Target, a peptidyl-prolyl cis-trans isomerase from Pseudomonadota: MKKLLLSFSCLFFLVSCNQDTNIQNNLLESEKFLVTNLLNSGVVELESGLQYLVLDSVNFEEAHPKLTDTITADFHGTLINGKVFWSSVEMGEPLTIQLSKLIPGCQKVISYMREGDRWRVFIHPDLAYGEEGRPTIPPNSALIFDIELFSFRSDI

Starting minibinder: GAKELIKKMKAFLKIDHDFPEYKEMKKKVDKILDKLENDEELSDEEEAFYYEIKELLPQMLQEGMENALMQ

Here is the predicted structure of the unmutated complex.
Amino acid sequence: MKKLLLSFSCLFFLVSCNQDTNIQNNLLESEKFLVTNLLNSGVVELESGLQYLVLDSVNFEEAHPKLTDTITADFHGTLINGKVFWSSVEMGEPLTIQLSKLIPGCQKVISYMREGDRWRVFIHPDLAYGEEGRPTIPPNSALIFDIELFSFRSDI
Amino acid sequence: GAKELIKKMKAFLKIDHDFPEYKEMKKKVDKILDKLENDEELSDEEEAFYYEIKELLPQMLQEGMENALMQ
Repeated sequence: MKKLLLSFSCLFFLVSCNQDTNIQNNLLESEKFLVTNLLNSGVVELESGLQYLVLDSVNFEEAHPKLTDTITADFHGTLINGKVFWSSVEMGEPLTIQLSKLIPGCQKVISYMREGDRWRVFIHPDLAYGEEGRPTIPPNSALIFDIELFSFRSDI
Repeated sequence: GAKELIKKMKAFLKIDHDFPEYKEMKKKVDKILDKLENDEELSDEEEAFYYEIKELLPQMLQEGMENALMQ
């Protein structure tokens, strides 16, 4: 009796790890959002699945961060339903990190930004966390980041 | 100080952590912050929890950032 219950518990655990229906629905919602978002005034498609909207731009320099640079920036991240999944703004401290450590969508878009840019960025799950997701990011979620780039420096 | 640390924990917990253990943590953090803002003394239990936050919070903040932004 006790061994049989433990076996069912292991079986239920293995089955509950498969969320194929939610994965498919989230991808459709993410892609529908990104297609519709390109109709909004000022939204630019940088590449398939990567879009941005300039919110503010106060620049004295033309330089862009390289992948090997360390950046200092504020990030405010939301899902397409408006739910915040992470925010350096709410934590009260900008993030300093090597650009190459970020998700591919952030690496790419920030390499096009200049100091003093504040962009709203829209990232397809394939350039973020895909089907795997993360604890606060469901599988196949498009991500929305408001990014303000304060500075960057070469690590050499 | 103590207020700054508790404010950072509150900001971290405001991000959607729907797990039951985080709900209990949110209640304790809110109570402690309210007491600190009103210059009230913490109970012995609340003070012990503050020292646990002080030890755990740097790791929790790092993991949150890694799970939101890093490959």

All the structures and binding effects here were computed rather than measured, so they may be mistaken.

## Mutant 1

We begin with leucine in place of Ile15 and phenylalanine in place of Leu69. The binder's Ile15 lay against the target's Phe85 and Trp86, and its Leu69 sat among target Phe75, Trp86 and Phe145. With these mutations, predicted binding was much weaker than for the incumbent, our starting design. No reliable complex emerged. Perhaps a rigid ring crowded that aromatic pocket, though either mutation could have been responsible.

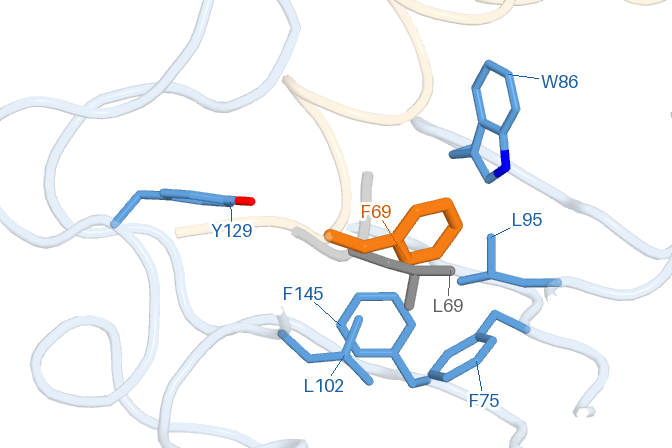
Phenylalanine (orange) in place of Leu69 (gray), with target residues in blue, including Phe75, Trp86 and Phe145. The close-ups each come from a single predicted structure, whose polar contacts are dashed; some don't hold up in repeat predictions, and the text doesn't count them.

## Mutant 2

Next came methionine in place of Ile15, glutamate in place of Asp16 and histidine in place of Met70. Asp16 had formed a salt bridge with target Lys83, while Met70 rested on target Ile97 and Lys101. This mutant was modelled as a far weaker binder than the incumbent. Its position was uncertain, but the more polar histidine may have replaced methionine's greasy surface poorly.

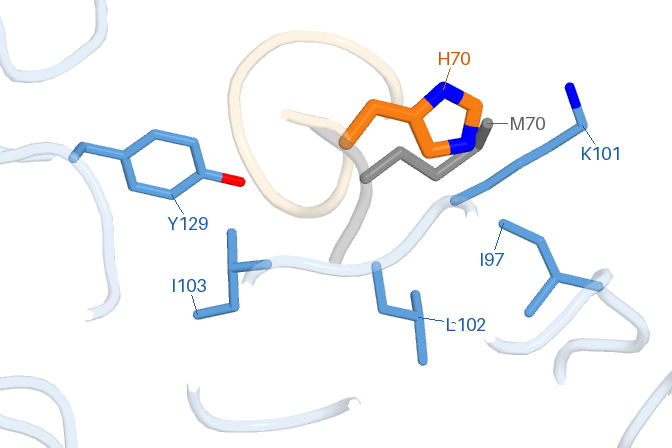
Histidine in place of Met70, near target Ile97, Lys101 and Tyr129.

## Mutant 3

Here we had glutamate in place of Lys14, serine in place of Ile15 and serine in place of Ala68. Lys14 had paired with target Glu90, and the other two touched target Phe85 and Trp86. Once the binder took these on, its expected engagement was severely impaired. With no dependable structure, we can only suspect charge repulsion and lost hydrophobic packing.

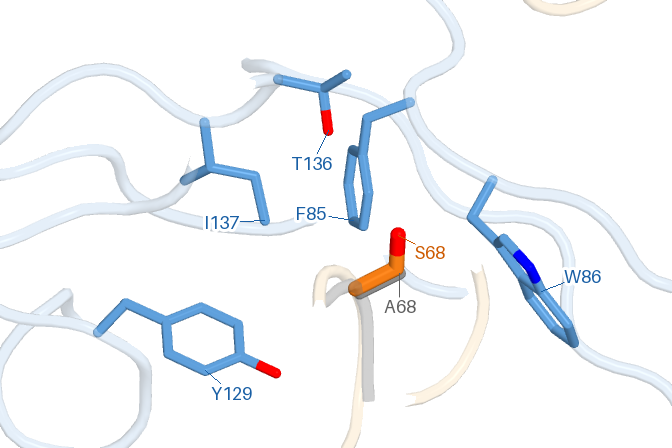
Serine in place of Ala68, beside target Phe85 and Trp86.

## Mutant 4

This mutant carried glutamate in place of Ala68 and valine in place of Gln71. The alanine had faced target Phe85 and Trp86; the glutamine touched target Pro104 and made a backbone hydrogen bond with target Lys101. The predicted grip loosened sharply, leaving no convincing arrangement. Burying a charge against aromatic rings was one plausible cost.

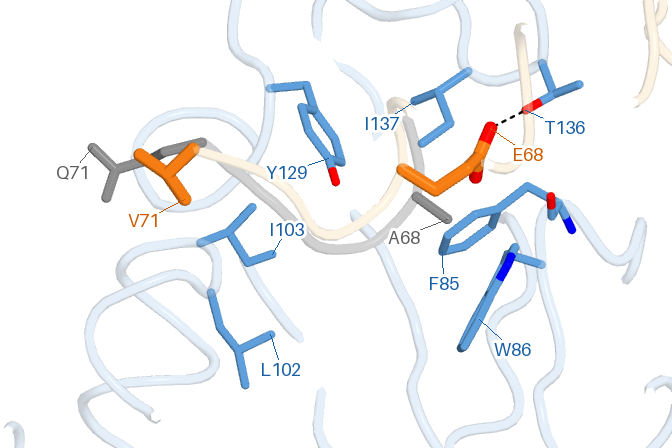
Glutamate in place of Ala68 and valine in place of Gln71, with target Phe85, Trp86, Leu102 and Ile103.

## Mutant 5

Now consider glycine in place of Ala11, which touched target Glu90 and Met91, and alanine in place of Leu69, which occupied the aromatic pocket. With both present, computed binding fell far below the incumbent's. The binder could not be placed reliably. Alanine probably left the pocket underfilled, and glycine may have destabilized the binder's first helix.

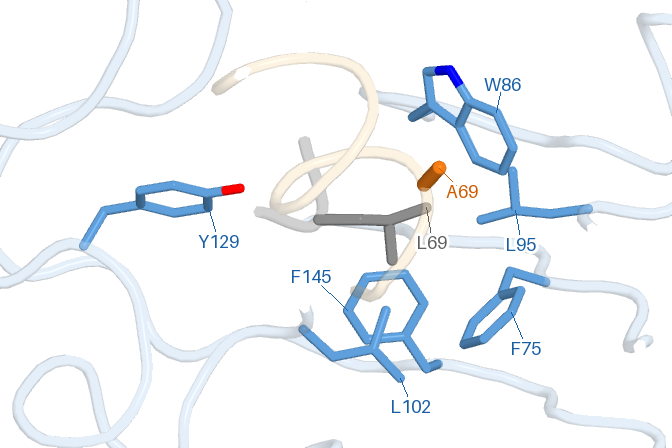
Alanine in place of Leu69, with target Phe75, Trp86 and Phe145.

## Mutant 6

Then came glutamine in place of Lys8, phenylalanine in place of Leu61 and lysine in place of Leu69. On the target, the originals had met Glu93, Met91 and the aromatic pocket, respectively. This was predicted to be a much weaker binder than the incumbent. No trustworthy complex resulted, possibly because lysine brought a charge to a hydrophobic site while glutamine gave up a salt bridge.

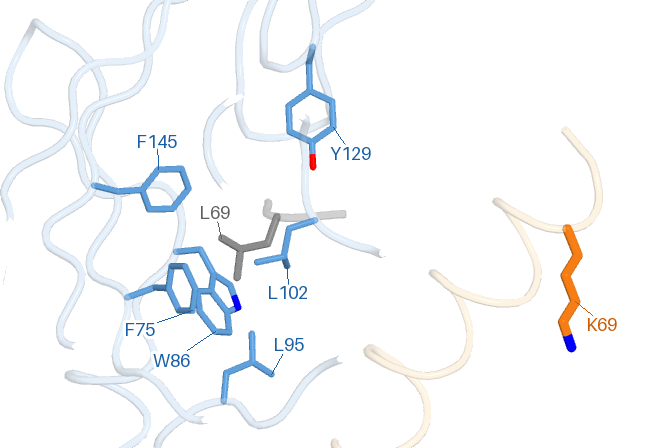
Lysine in place of Leu69, overlaid on the incumbent's pose near target Phe75, Trp86 and Phe145.

## Mutant 7

We next saw lysine in place of Ile15, isoleucine in place of His17 and tyrosine in place of Met65. Ile15 had covered target Phe85 and Trp86, His17 grazed target Thr136, and Met65 lay across target Trp86, Leu95 and Ile97. On taking these mutations, the binder was expected to engage far less well. Its placement was unresolved; tyrosine's bulk or lysine's charge might have disturbed the packing.

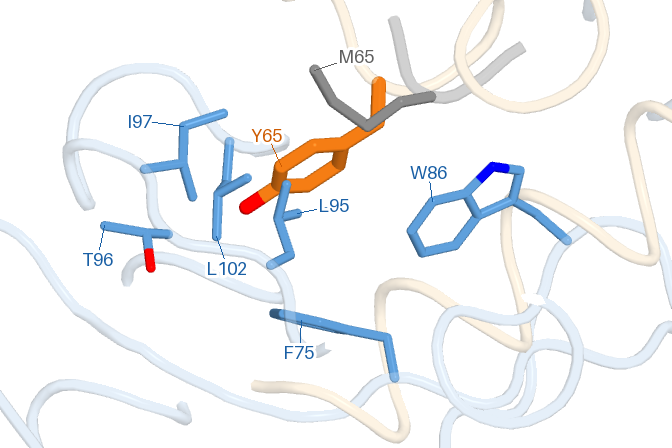
Tyrosine in place of Met65, overlaid on the incumbent's pose near target Trp86, Leu95 and Ile97.

## Mutant 8

Histidine in place of Asn67, a neighbour of target Arg134 and Pro135, accompanied phenylalanine in place of the pocket residue Leu69. The modelled grip slackened greatly, with no clear binding geometry. Phenylalanine had now fared badly with different partners, which suggested a poor fit without isolating it.

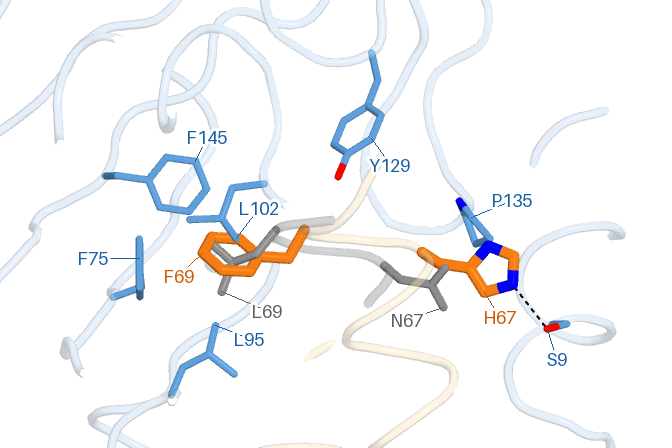
Histidine in place of Asn67 and phenylalanine in place of Leu69, with target Pro135, Phe75 and Phe145.

## Mutant 9

Take tyrosine in place of Ile32, which had no lasting target contact, and phenylalanine in place of Ala68, which faced target Phe85 and Trp86. With this pair, predicted binding was far weaker than for the incumbent. No credible complex appeared. There may have been no room for a ring where a methyl group had sat.

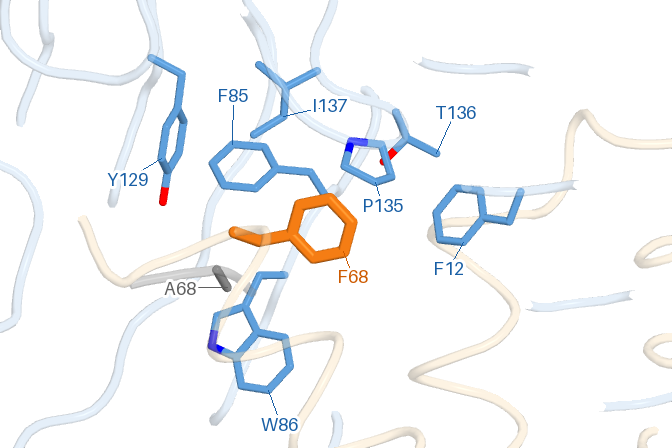
Phenylalanine in place of Ala68, among target Phe85, Trp86 and Tyr129.

## Mutant 10

Here the binder had glutamate in place of Lys8, the partner of target Glu93, and valine in place of Ala68, against the same two rings. It was computed to be a much weaker binder than the incumbent. Its docking was uncertain, so both repulsion between the glutamates and crowding by the branched valine remained possible explanations.

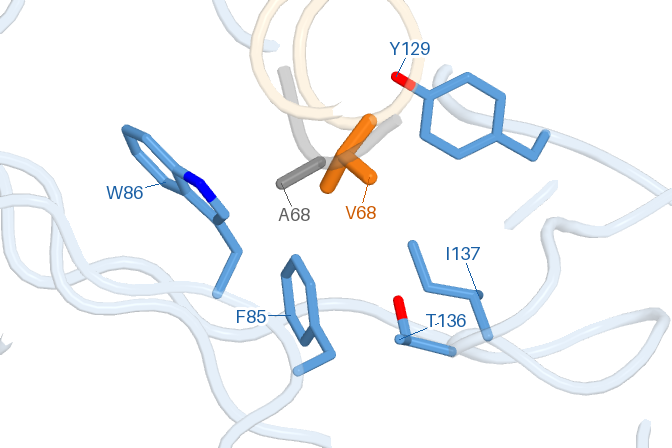
Valine in place of Ala68, near target Phe85 and Trp86.

## Mutant 11

Next were proline in place of Asp18 and leucine in place of Met65. Asp18, in a loop, had no regular target partner; Met65 touched target Trp86, Leu95 and Ile97. When the binder took these on, its predicted engagement was enhanced, and this mutant became the incumbent.

Pro18 reached target Val15, and Leu65 kept target Trp86 and Leu95 but not Ile97. Elsewhere, binder Gln71 gained target Leu102, while binder Asp16 stopped packing against target Lys83. Proline may have stiffened the loop, or leucine supplied a less flexible hydrophobic surface; we cannot separate their contributions.

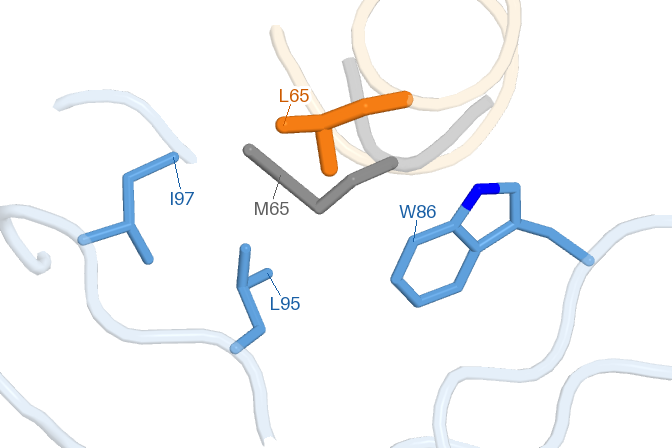
Leucine in place of Met65, with target Trp86, Leu95 and Ile97.

## Mutant 12

Onto that design went serine in place of Ile15 and asparagine in place of Ala68. Ile15 now touched target Phe85 and Thr136, and Ala68 still met target Phe85 and Trp86. The predicted grip loosened greatly. Yet Ser15 hydrogen-bonded to the backbone of target Phe85, and Asn68 to target Thr136. Those bonds perhaps failed to repay the cost of stripping water from polar side chains.

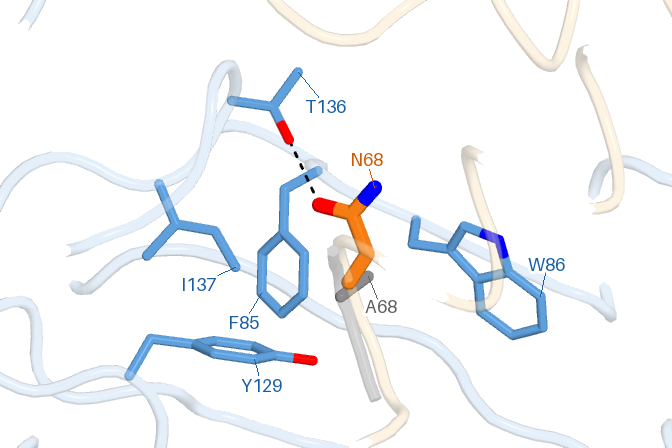
Asparagine in place of Ala68, beside target Phe85, Trp86 and Thr136.

## Mutant 13

This mutant combined glutamine in place of Ile15, lysine in place of Met25 and phenylalanine in place of Leu61. Ile15 had contacted target Phe85 and Thr136, Met25 brushed target Leu4 and Phe8, and Leu61 leaned on target Met91. With all three, modelled binding was much weaker than for the incumbent.

Gln15 only skimmed the surface, Lys25 found no steady partner, and binder Lys14 lost its salt bridge to target Glu90. Although Phe61 added target Trp86, poorer packing by the loop may have outweighed that.

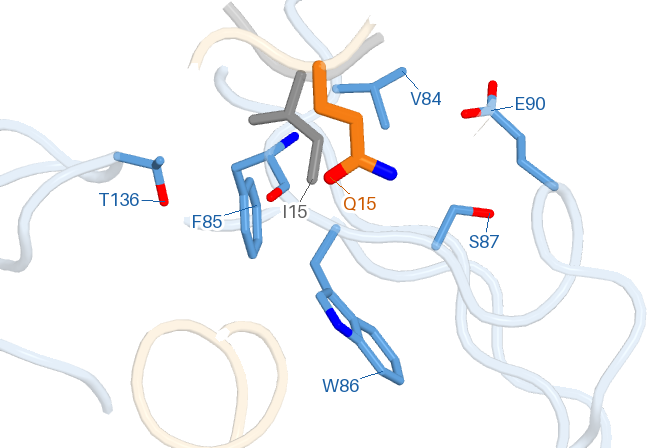
Glutamine in place of Ile15, near target Phe85, Trp86, Ser87 and Glu90.

## Mutant 14

Then we had tyrosine in place of Phe49, which grazed target Leu4, and methionine in place of Leu69, in the aromatic pocket. This mutant was predicted to be a stronger binder than the incumbent, and both mutations were carried forward.

Met69 kept the pocket contacts and the backbone hydrogen bonds to target Ile103 and Tyr129, and added target Leu102. Its flexible chain plausibly adapted to the cavity. Tyr49 made no lasting contact, though an indirect contribution remained possible.

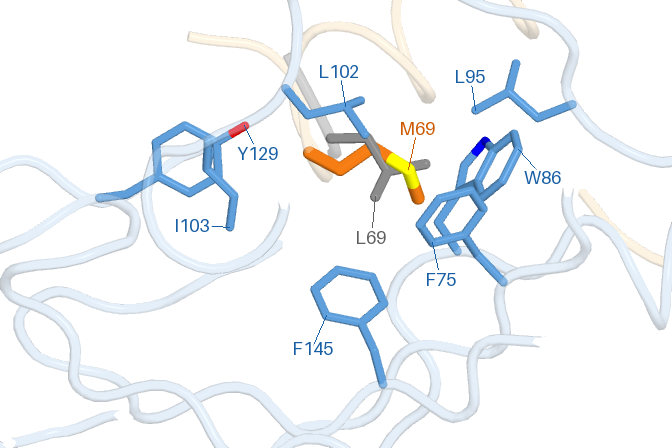
Methionine in place of Leu69, among target Phe75, Trp86, Leu102 and Phe145.

## Mutant 15

Now take tyrosine in place of Leu61, which rested on target Met91, and serine in place of Ala68, which faced target Phe85 and Trp86. With the binder so altered, its expected engagement was badly impaired.

Tyr61 added target Trp86, and Ser68 hydrogen-bonded to the backbone of target Phe85. However, the binder shifted, and its Lys7 and Lys8 lost packing against target Met91, Gly92 and Glu93. The larger ring may have levered the first helix away.

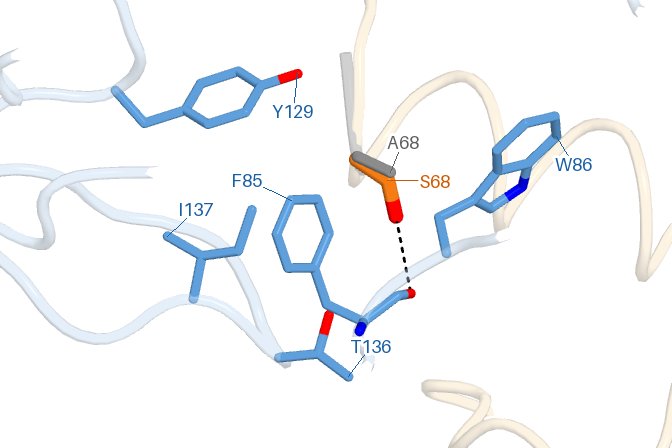
Serine in place of Ala68, with target Phe85, Trp86 and Thr136.

## Mutant 16

Here came tyrosine in place of Phe19, glutamate in place of Pro20 and leucine in place of Met69. Phe19 had touched target Phe8 and Leu11, Pro20 also met that Leu11, and Met69 filled the pocket. The computed grip tightened, making this the incumbent.

Tyr19 lay against target Pro135, Glu20 had no stable contact, and the restored Leu69 held the pocket without target Leu102. Binder Phe12 and Asp16 packed against target Met91 and Lys83, respectively, although binder Lys14 lost its salt bridge. A reseated loop may explain the gain, so this did not establish leucine as better than methionine.

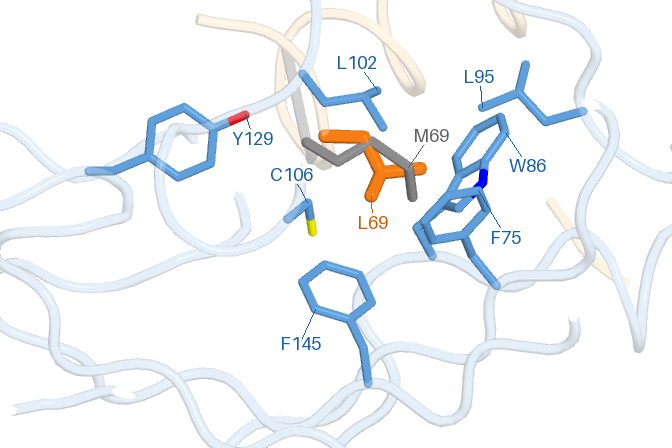
Leucine in place of Met69, among target Phe75, Trp86, Leu102 and Phe145.

## Mutant 17

On this background, we again saw tyrosine in place of Leu61 and serine in place of Ala68. The leucine still touched target Met91, and the alanine target Phe85 and Trp86. With the pair installed, predicted binding was far weaker than for the incumbent.

Tyr61 again reached target Trp86, while Ser68 met the rings without a hydrogen bond. Binder Lys14 regained its salt bridge, but Lys7 and Asp16 lost packing. Added bulk and a buried hydroxyl were both plausible causes.

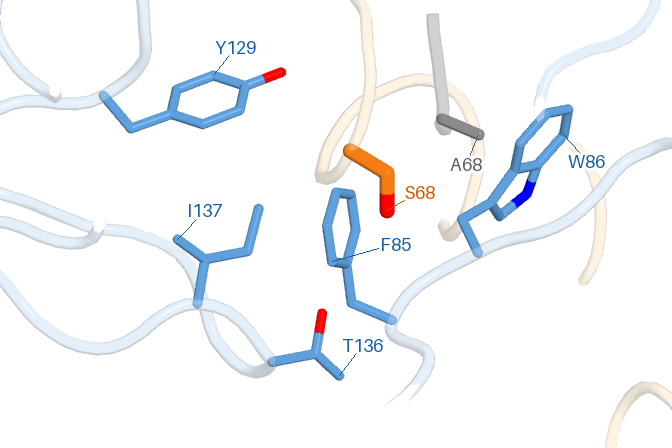
Serine in place of Ala68, beside target Phe85, Trp86 and Tyr129.

## What the predictions favored

The best design was mutant 16, with far better predicted binding than the start: GAKELIKKMKAFLKIDHPYEEYKEMKKKVDKILDKLENDEELSDEEEAYYYEIKELLPQMLQEGLENALMQ

It retained proline in place of Asp18, tyrosine in place of Phe19, glutamate in place of Pro20, tyrosine in place of Phe49 and leucine in place of Met65.

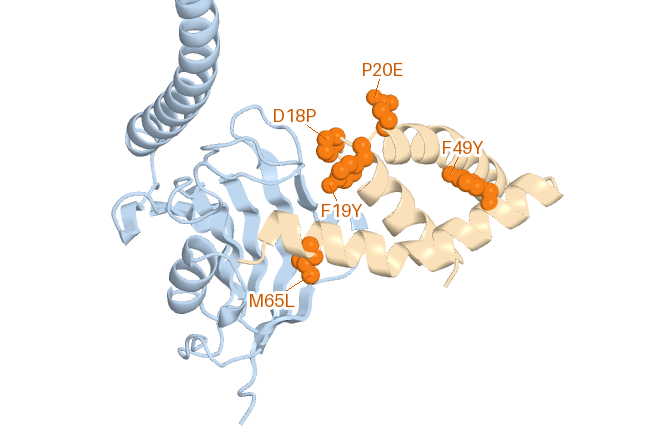
The final complex, with the target pale blue, the binder pale orange and side chains differing from the start as orange spheres.

So what did this target want? Mutations always came in groups, so our lessons are inferences. Along the binder's third helix, the predictions favored leucine at 61 and 65, a small alanine at 68 against target Phe85 and Trp86, and leucine or methionine at 69 in the aromatic pocket. Binder residues 69 to 71 added backbone hydrogen bonds with target Lys101, Ile103 and Tyr129.

Around that core, the favored binder set Ile15 on target Phe85, and Pro18 and Tyr19 on target Pro135. Its first helix covered target Met91, and its Lys8 and Asp16 formed salt bridges with target Glu93 and Lys83.

The predictions argued against replacing Ile15 or Ala68, putting aromatic rings at 61, 65 or 69, and making 69 tiny or charged. Above all, they favored snug hydrophobic packing over extra polar side chains in the core.